# Reading an antibody interface on a MIP18 family-like protein

The target was a MIP18 family-like domain-containing protein from Chloroflexota, possibly a single domain of a longer chain. Its site combined proline-containing loops, neighboring helices and the C-terminal tail.

Target sequence: MTNSELTKTILDALHKVEHPSIAASLLDLGMVRGIEINEEGKVDLTLVIPFPAIPEQIRTHMINSLAQAAKAVGGEIVSVQVEVMNDEEKQTFMVKEQANWRG

The binder was an antibody Fv, numbered sequentially along each chain.

Starting design: VH: EVQLVESGGGLVKPGGSLRLSCAASGFTISDRFMNWVRQAPGKGLEWVGRILPKKYGSPTDYAAPVKGRFTISRDDSKNTLYLQMNSLKSEDTAVYYCTTDDEENEDKYNFAYWGQGTLVTVSS VL: QSVLTQPPSVSGAPGQRVTISCTGSSSIIRSFLSVYWYQQLPGTAPKLIIYGNDKRPSGVPDRFSASKSGPSASLAITGLQAEDEADYYCQSLFFGSSLLTVFGTGTKVTVL

In silico complex, binder last:
Amino acid sequence: MTNSELTKTILDALHKVEHPSIAASLLDLGMVRGIEINEEGKVDLTLVIPFPAIPEQIRTHMINSLAQAAKAVGGEIVSVQVEVMNDEEKQTFMVKEQANWRG
Amino acid sequence: EVQLVESGGGLVKPGGSLRLSCAASGFTISDRFMNWVRQAPGKGLEWVGRILPKKYGSPTDYAAPVKGRFTISRDDSKNTLYLQMNSLKSEDTAVYYCTTDDEENEDKYNFAYWGQGTLVTVSS
Amino acid sequence: QSVLTQPPSVSGAPGQRVTISCTGSSSIIRSFLSVYWYQQLPGTAPKLIIYGNDKRPSGVPDRFSASKSGPSASLAITGLQAEDEADYYCQSLFFGSSLLTVFGTGTKVTVL
Repeated sequence: MTNSELTKTILDALHKVEHPSIAASLLDLGMVRGIEINEEGKVDLTLVIPFPAIPEQIRTHMINSLAQAAKAVGGEIVSVQVEVMNDEEKQTFMVKEQANWRG
Repeated sequence: EVQLVESGGGLVKPGGSLRLSCAASGFTISDRFMNWVRQAPGKGLEWVGRILPKKYGSPTDYAAPVKGRFTISRDDSKNTLYLQMNSLKSEDTAVYYCTTDDEENEDKYNFAYWGQGTLVTVSS
Repeated sequence: QSVLTQPPSVSGAPGQRVTISCTGSSSIIRSFLSVYWYQQLPGTAPKLIIYGNDKRPSGVPDRFSASKSGPSASLAITGLQAEDEADYYCQSLFFGSSLLTVFGTGTKVTVL
């Protein structure tokens, strides 16, 4: 597998990780940005949360889901930064949340 | 040694307003997640809303039945939490508790400390 | 919207084991949010007895235990005693653009 193919395979795997409550992926909701993947499949990314101080169990679950998805295809997440959504990101998230509510 | 003491409950007519206070001691309320929880007579617990610590800009969240009618605020100099209740309805009749988390727990969305509550009766 | 359902009542004789279920939609429980349990003795404020799905605060007897599996959580009381007669509530969270707190419908425990 070429480095370009590995990068695409890891990105595709990350894109399949679903939100725990909303019927959409974390990436589609704008909850992940700044994905950097090196030639060895080491991944840095930023988890973007809709409000500060989310429960630790939710944060850990989302990070572990992303990590498992990357690992399954030869990647490894080595760094996760956590940031709070800006107003534009929050508005986009709310529109997608409403459209994809699973209950 | 955490203590929470609610006050300001009483009888009020529908459409009226009332402000509840919660005096806190043993901790600094601007550092904690502060909540209001209510319980109608003979009924279960219902979360009303919360205010987050000052370091996050003190954002508030409300349960749907009270959103737009109730406002949570804090006076840090008095170490006191407030609940301003407007446009009161009979279904707002309840004992109102203020609550906070246990600072030592890993998450802040538990209700480790409770006051004894103050009764609000909305009746014509 | 989100509802945590508990049986209205359960009963047991002293020394027996009772369990209280707490069931919600998969979005509440399956999202791995912590489940909390509260005991409310008659005429008193509620008291936290379980946090983080299965952890007891200091001073809560180990005859209280809890677990969570999928959309369901359970509180167990073993060695049932007269002072355990109370109302019990589960609590969890709904995670979206904001974080909402949801209480269960409540269960009265009667000691026979």

All structures and outcomes here came from computational prediction, and none was measured at the bench. Each trial was compared with the reference, the best design up to that point.

## The light-chain loops and CDR-H2

In trial 1, VL L33->I + VL F94->Y was expected to help. In CDR-L1, leucine had packed against target I58, whereas isoleucine also reached P20 and H61. In CDR-L3, tyrosine kept phenylalanine's contact with target W101, added S21 and hydrogen-bonded to E97, as its hydroxyl allows. Either edit could explain the gain, which came despite VH Y109 losing a hydrogen bond to the target's A53 backbone. This design became the reference.

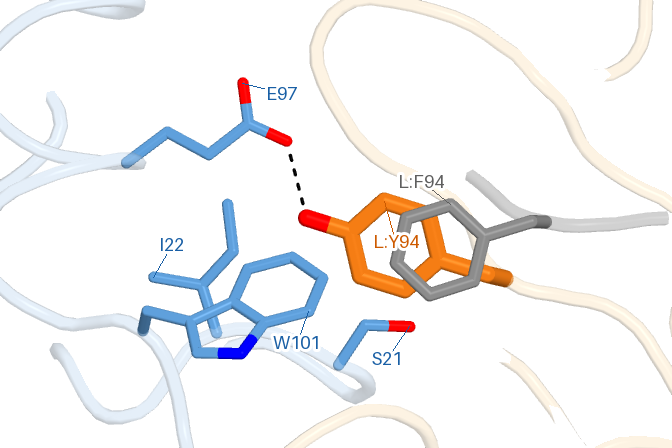
VL F94->Y beside target S21, I22, E97 and W101, with the old side chain in gray, the new one in orange and target residues in blue. Only one of the repeated predictions is pictured each time, with dashes for its possible hydrogen bonds; some don't hold up in repeat predictions, and the text doesn't count them.

Trial 2, VH Y56->R + VL G96->E, was predicted to be severely damaging. The CDR-H2 tyrosine had rested on target A53, while the CDR-L3 glycine had grazed I22, P50, F51, F93 and E97. The variant could not be placed reliably, but glutamate may have been a poor fit among nonpolar groups and another acid.

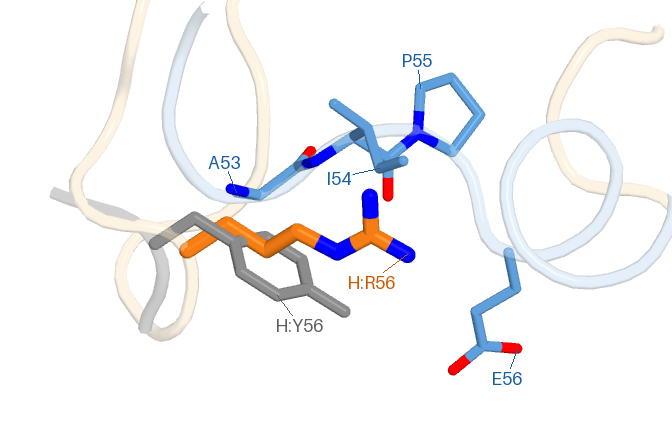
VH Y56->R, laid onto the earlier pose, near target A53, I54, P55 and E56.

For trial 3, VL I33->D + VL Y94->H + VL F95->L, the predicted effect was strongly negative. VL F95 had filled a largely hydrophobic pocket of target H19, M31, P50, F51, I54, I58 and M62. No dependable complex emerged. Shrinking this anchor, putting a charge against target I58 and changing the ring beside W101 were all plausible causes.

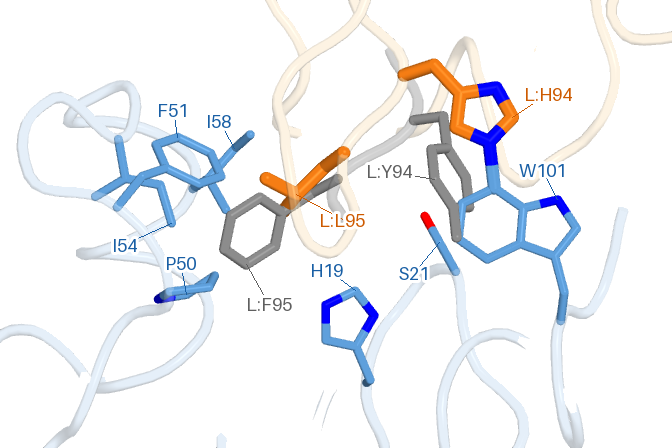
VL F95->L and VL Y94->H with target H19, S21, P50, F51, I54, I58 and W101.

## Around the tip of CDR-L3

Trial 4, VL S27->Q + VL S97->N, was predicted to be harmless, with no clear gain. Position 27 exchanged packing on target W101 for packing and a hydrogen bond at R102. VL N97 kept the backbone hydrogen bond to target E97, lost serine's side-chain bond and shifted from F93 to M94. These trades may have cancelled, and the reference stayed.

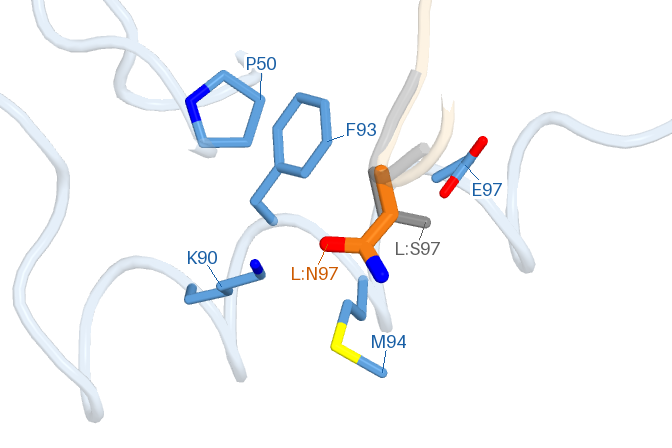
VL S97->N near target P50, K90, F93, M94 and E97.

VH Y56->L + VL F95->L, trial 5, was expected to hurt. VH L56 had no lasting contact where tyrosine had met target A53. VL L95 retained its backbone hydrogen bond to target S21 and some packing, but no longer reached M31, P50 or I54. Leucine probably underfilled the pocket, although the VH edit may have shared the blame.

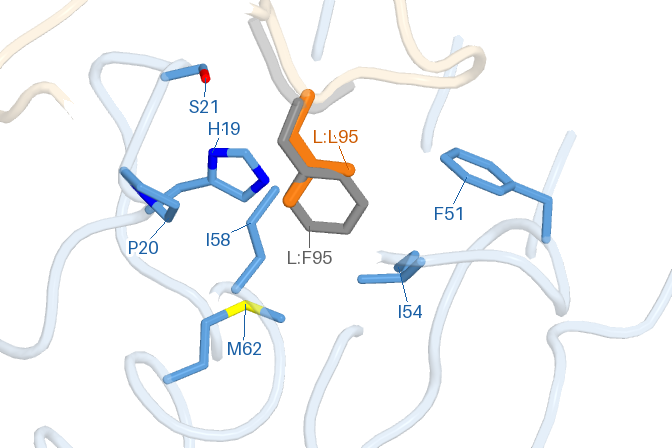
VL F95->L among target H19, P20, S21, F51, I54, I58 and M62.

Trial 6 combined VL S31->Q + VL G96->F + VL S98->T and was predicted to be very harmful. Position 31 lost its light touch on target P20, and position 98 still only brushed F51. VL F96 packed on target W101, but the binder shifted. Although VH gained contacts around target P52 and A53, VL R30 lost a salt bridge to E18, and VL I33 left P20 and H61. The glycine's place may have been too tight for a ring.

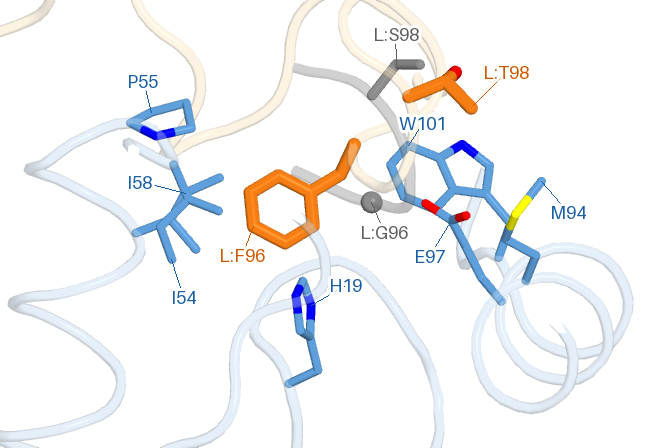
VL G96->F and VL S98->T with target H19, I54, P55, I58, M94, E97 and W101.

## CDR-L1 and the target's tail

The predicted effect of trial 7, VH D101->N + VL I28->N, was positive. VL I28 had only skimmed target S21, but asparagine packed against W101 and R102 and hydrogen-bonded to the R102 backbone. An amide suits such exposed peptide groups. VL I33 also gained target Q57. VH position 101, in CDR-H3, made no persistent contact in either form, though an indirect contribution remained possible. Both edits entered the reference.

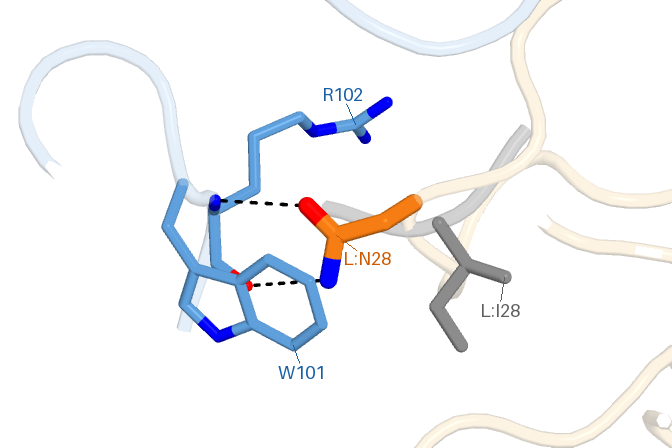
VL I28->N beside target W101 and R102.

Trial 8, VL N28->I + VL I33->L, was predicted to be damaging. Restoring these starting residues removed position 28's hold on the target's tail and left position 33 on I58 alone. VL R30 and F32 picked up target P20, but VL S31 lost its backbone hydrogen bond there. Since VH N101 and VL Y94 remained, the result suggested that at least one of the reverted positions mattered.

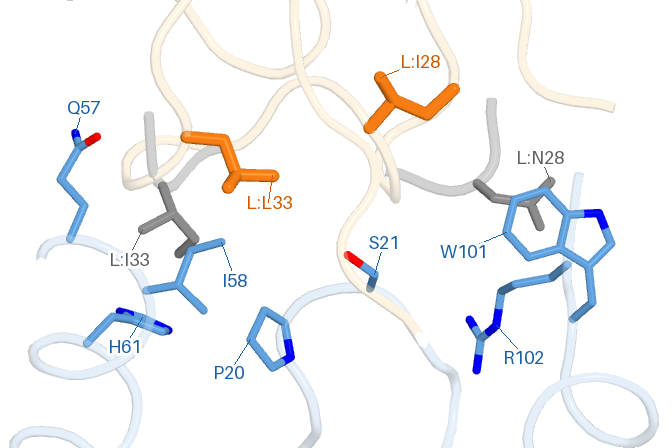
VL I33->L and VL N28->I with target P20, S21, Q57, I58, H61, W101 and R102.

In trial 9, VL N28->S + VL R30->G + VL Y94->F was expected to hurt. Serine did not hold the target's tail, and glycine gave up arginine's packing on S21 and A23. VL F94 kept target W101 but lost S21 and the E97 hydrogen bond. Removing a positive charge near target R102 apparently did not compensate.

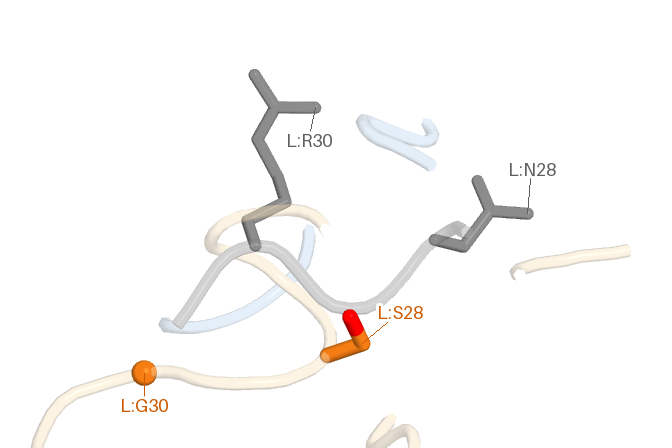
VL R30->G and VL N28->S, with the old binder laid onto the new pose and no target residue close enough to draw.

Trial 10, VL S27->Q + VL Y36->S + VL S98->W, had a negative predicted effect. Glutamine packed more closely on target R102, serine lost tyrosine's faint contact with Q57, and tryptophan remained marginal to F51. These small differences did not explain the outcome, and the trial 7 reference stood.

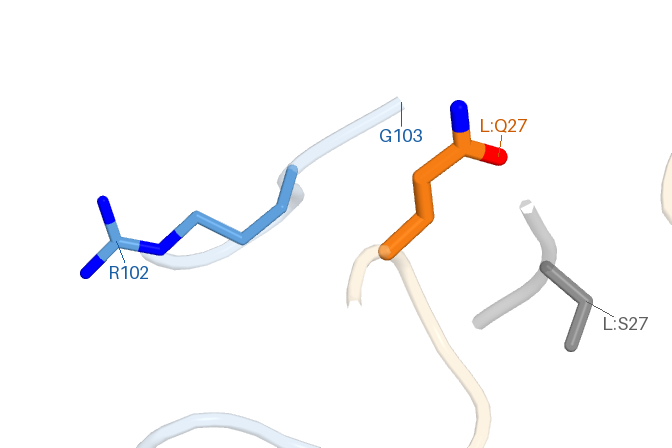
VL S27->Q near target R102 and G103, with the old binder laid onto the new pose.

## CDR-H3 and the neighboring light-chain loops

Trial 11, VH Y109->F + VL R30->G + VL S34->V, was predicted to be harmful. In this reference, VH Y109 had hydrogen-bonded to the target's A53 backbone and packed on P55. Phenylalanine lost the bond but packed on I54 and P55. VL V34 turned a glancing contact with target Q57 into packing, while VL G30 again abandoned S21 and A23. VL L99 also lost target P55.

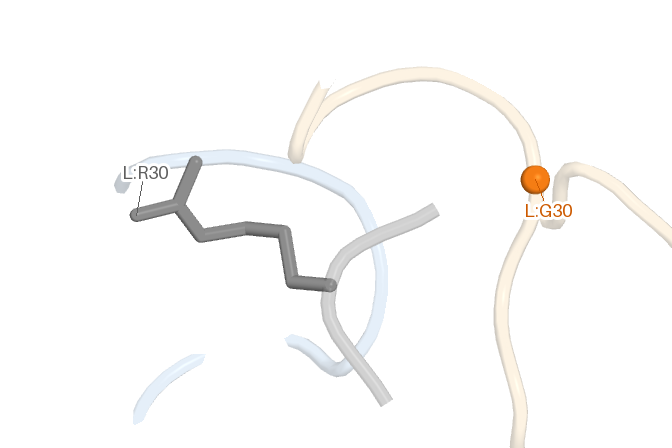
VL R30->G, with the old binder laid onto the new pose and no target residue within drawing range.

VH Y56->W + VH Y109->L + VL Y94->E, trial 12, was expected to hurt badly. It replaced the tyrosines that had met target A53, P55 and W101, and the resulting placement was uncertain. Glutamate at VL 94 might have repelled target E97, but its effect could not be separated from the others.

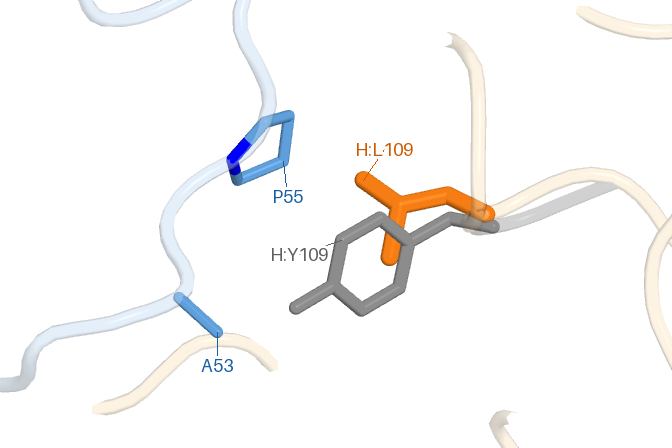
VH Y109->L, laid onto the earlier pose, beside target A53 and P55.

Trial 13, VH Y109->F + VL S34->V + VL S98->Q, was predicted to be advantageous. VH F109 stayed on target P55 without tyrosine's hydrogen bond, VL V34 packed on Q57, and VL Q98 remained at the fringe of F51. Trial 11 had shared the first two edits, so its loss probably reflected removing VL R30, though VL Q98 might also have helped here in ways the contacts did not show. All three edits were carried into the new reference.

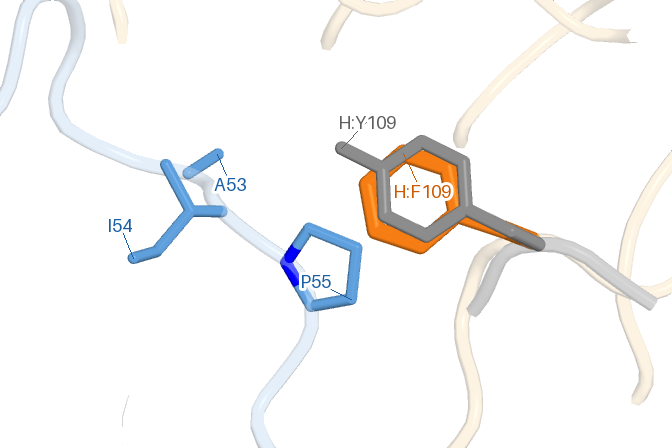
VH Y109->F beside target A53, I54 and P55.

For trial 14, VL V34->Q + VL Y94->V, the predicted effect was sharply negative. Glutamine still packed on target Q57, but VL V94 kept only W101, losing S21 and E97. Elsewhere, VH D107 lost its hydrogen bond to target Q57, and VL N28 its packing on R102. Valine was probably too short to span tyrosine's site, although the edit at 34 may have contributed.

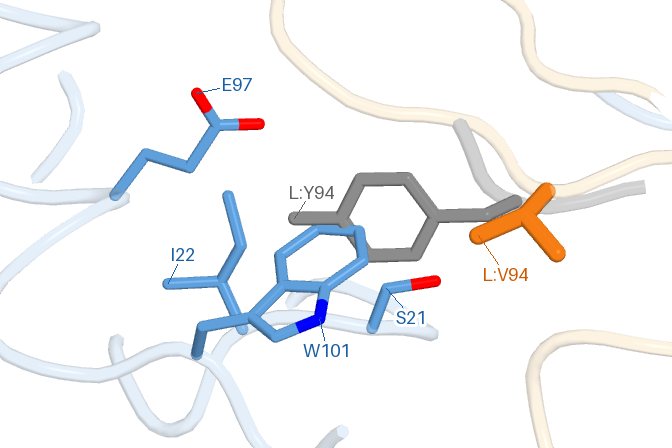
VL Y94->V near target S21, I22, E97 and W101.

Trial 15, VH L52->A + VL Y94->W, was predicted to be tolerated, with little net change. The CDR-H2 alanine gave up only a slight contact with target A53. Tryptophan packed on target S21, I22, E97 and W101 without the E97 hydrogen bond, while VL N28 lost the tail. Broader packing may have offset those losses, and the reference was kept.

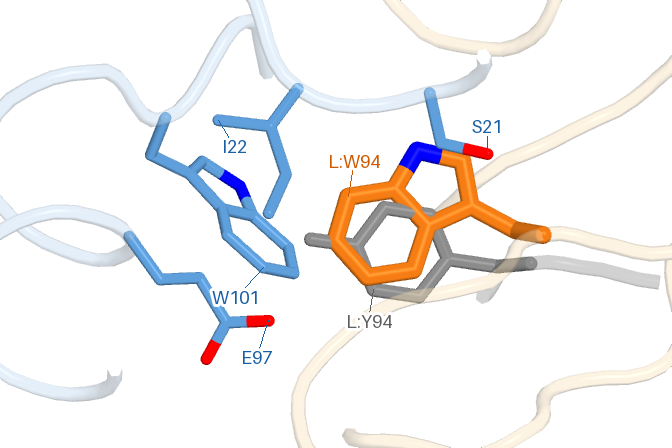
VL Y94->W near target S21, I22, E97 and W101.

## What the target wants from a binder

The best design came from trial 13. It carried VH D101->N + VH Y109->F + VL I28->N + VL L33->I + VL S34->V + VL F94->Y + VL S98->Q. It was predicted to be far better than the start, with a confidently modelled interface.

Final design: VH: EVQLVESGGGLVKPGGSLRLSCAASGFTISDRFMNWVRQAPGKGLEWVGRILPKKYGSPTDYAAPVKGRFTISRDDSKNTLYLQMNSLKSEDTAVYYCTTNDEENEDKFNFAYWGQGTLVTVSS VL: QSVLTQPPSVSGAPGQRVTISCTGSSSNIRSFIVVYWYQQLPGTAPKLIIYGNDKRPSGVPDRFSASKSGPSASLAITGLQAEDEADYYCQSLYFGSQLLTVFGTGTKVTVL

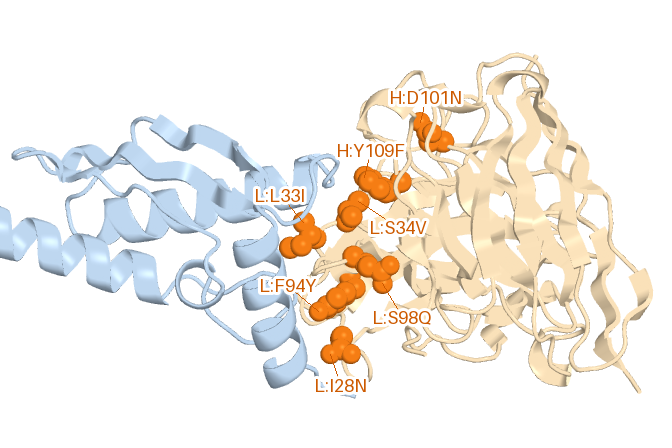
The whole final complex, with the target in pale blue, the binder in pale orange and side chains that differ from the start as orange spheres.

Because edits always came in groups, preferences at single positions remained inferences. The predictions favored a CDR-L3 with phenylalanine at VL 95 in the hydrophobic pocket, glycine at VL 96, and a large aromatic at VL 94 between target S21 and W101. Tyrosine there also hydrogen-bonded to target E97, as did a small polar residue at VL 97.

In CDR-L1, they favored asparagine at 28 for the target's tail, arginine at 30 near A23, isoleucine at 33 against P20, I58 and H61, and valine at 34 on Q57. On VH, they favored tyrosine at 56 over target P52 and A53 and an aromatic at 109 on P55.

The changes to avoid, judging by the predictions, were smaller side chains at VL 94 or 95, bulk at VL 96, acids at VL 33, 94 or 96, and glycine at VL 30.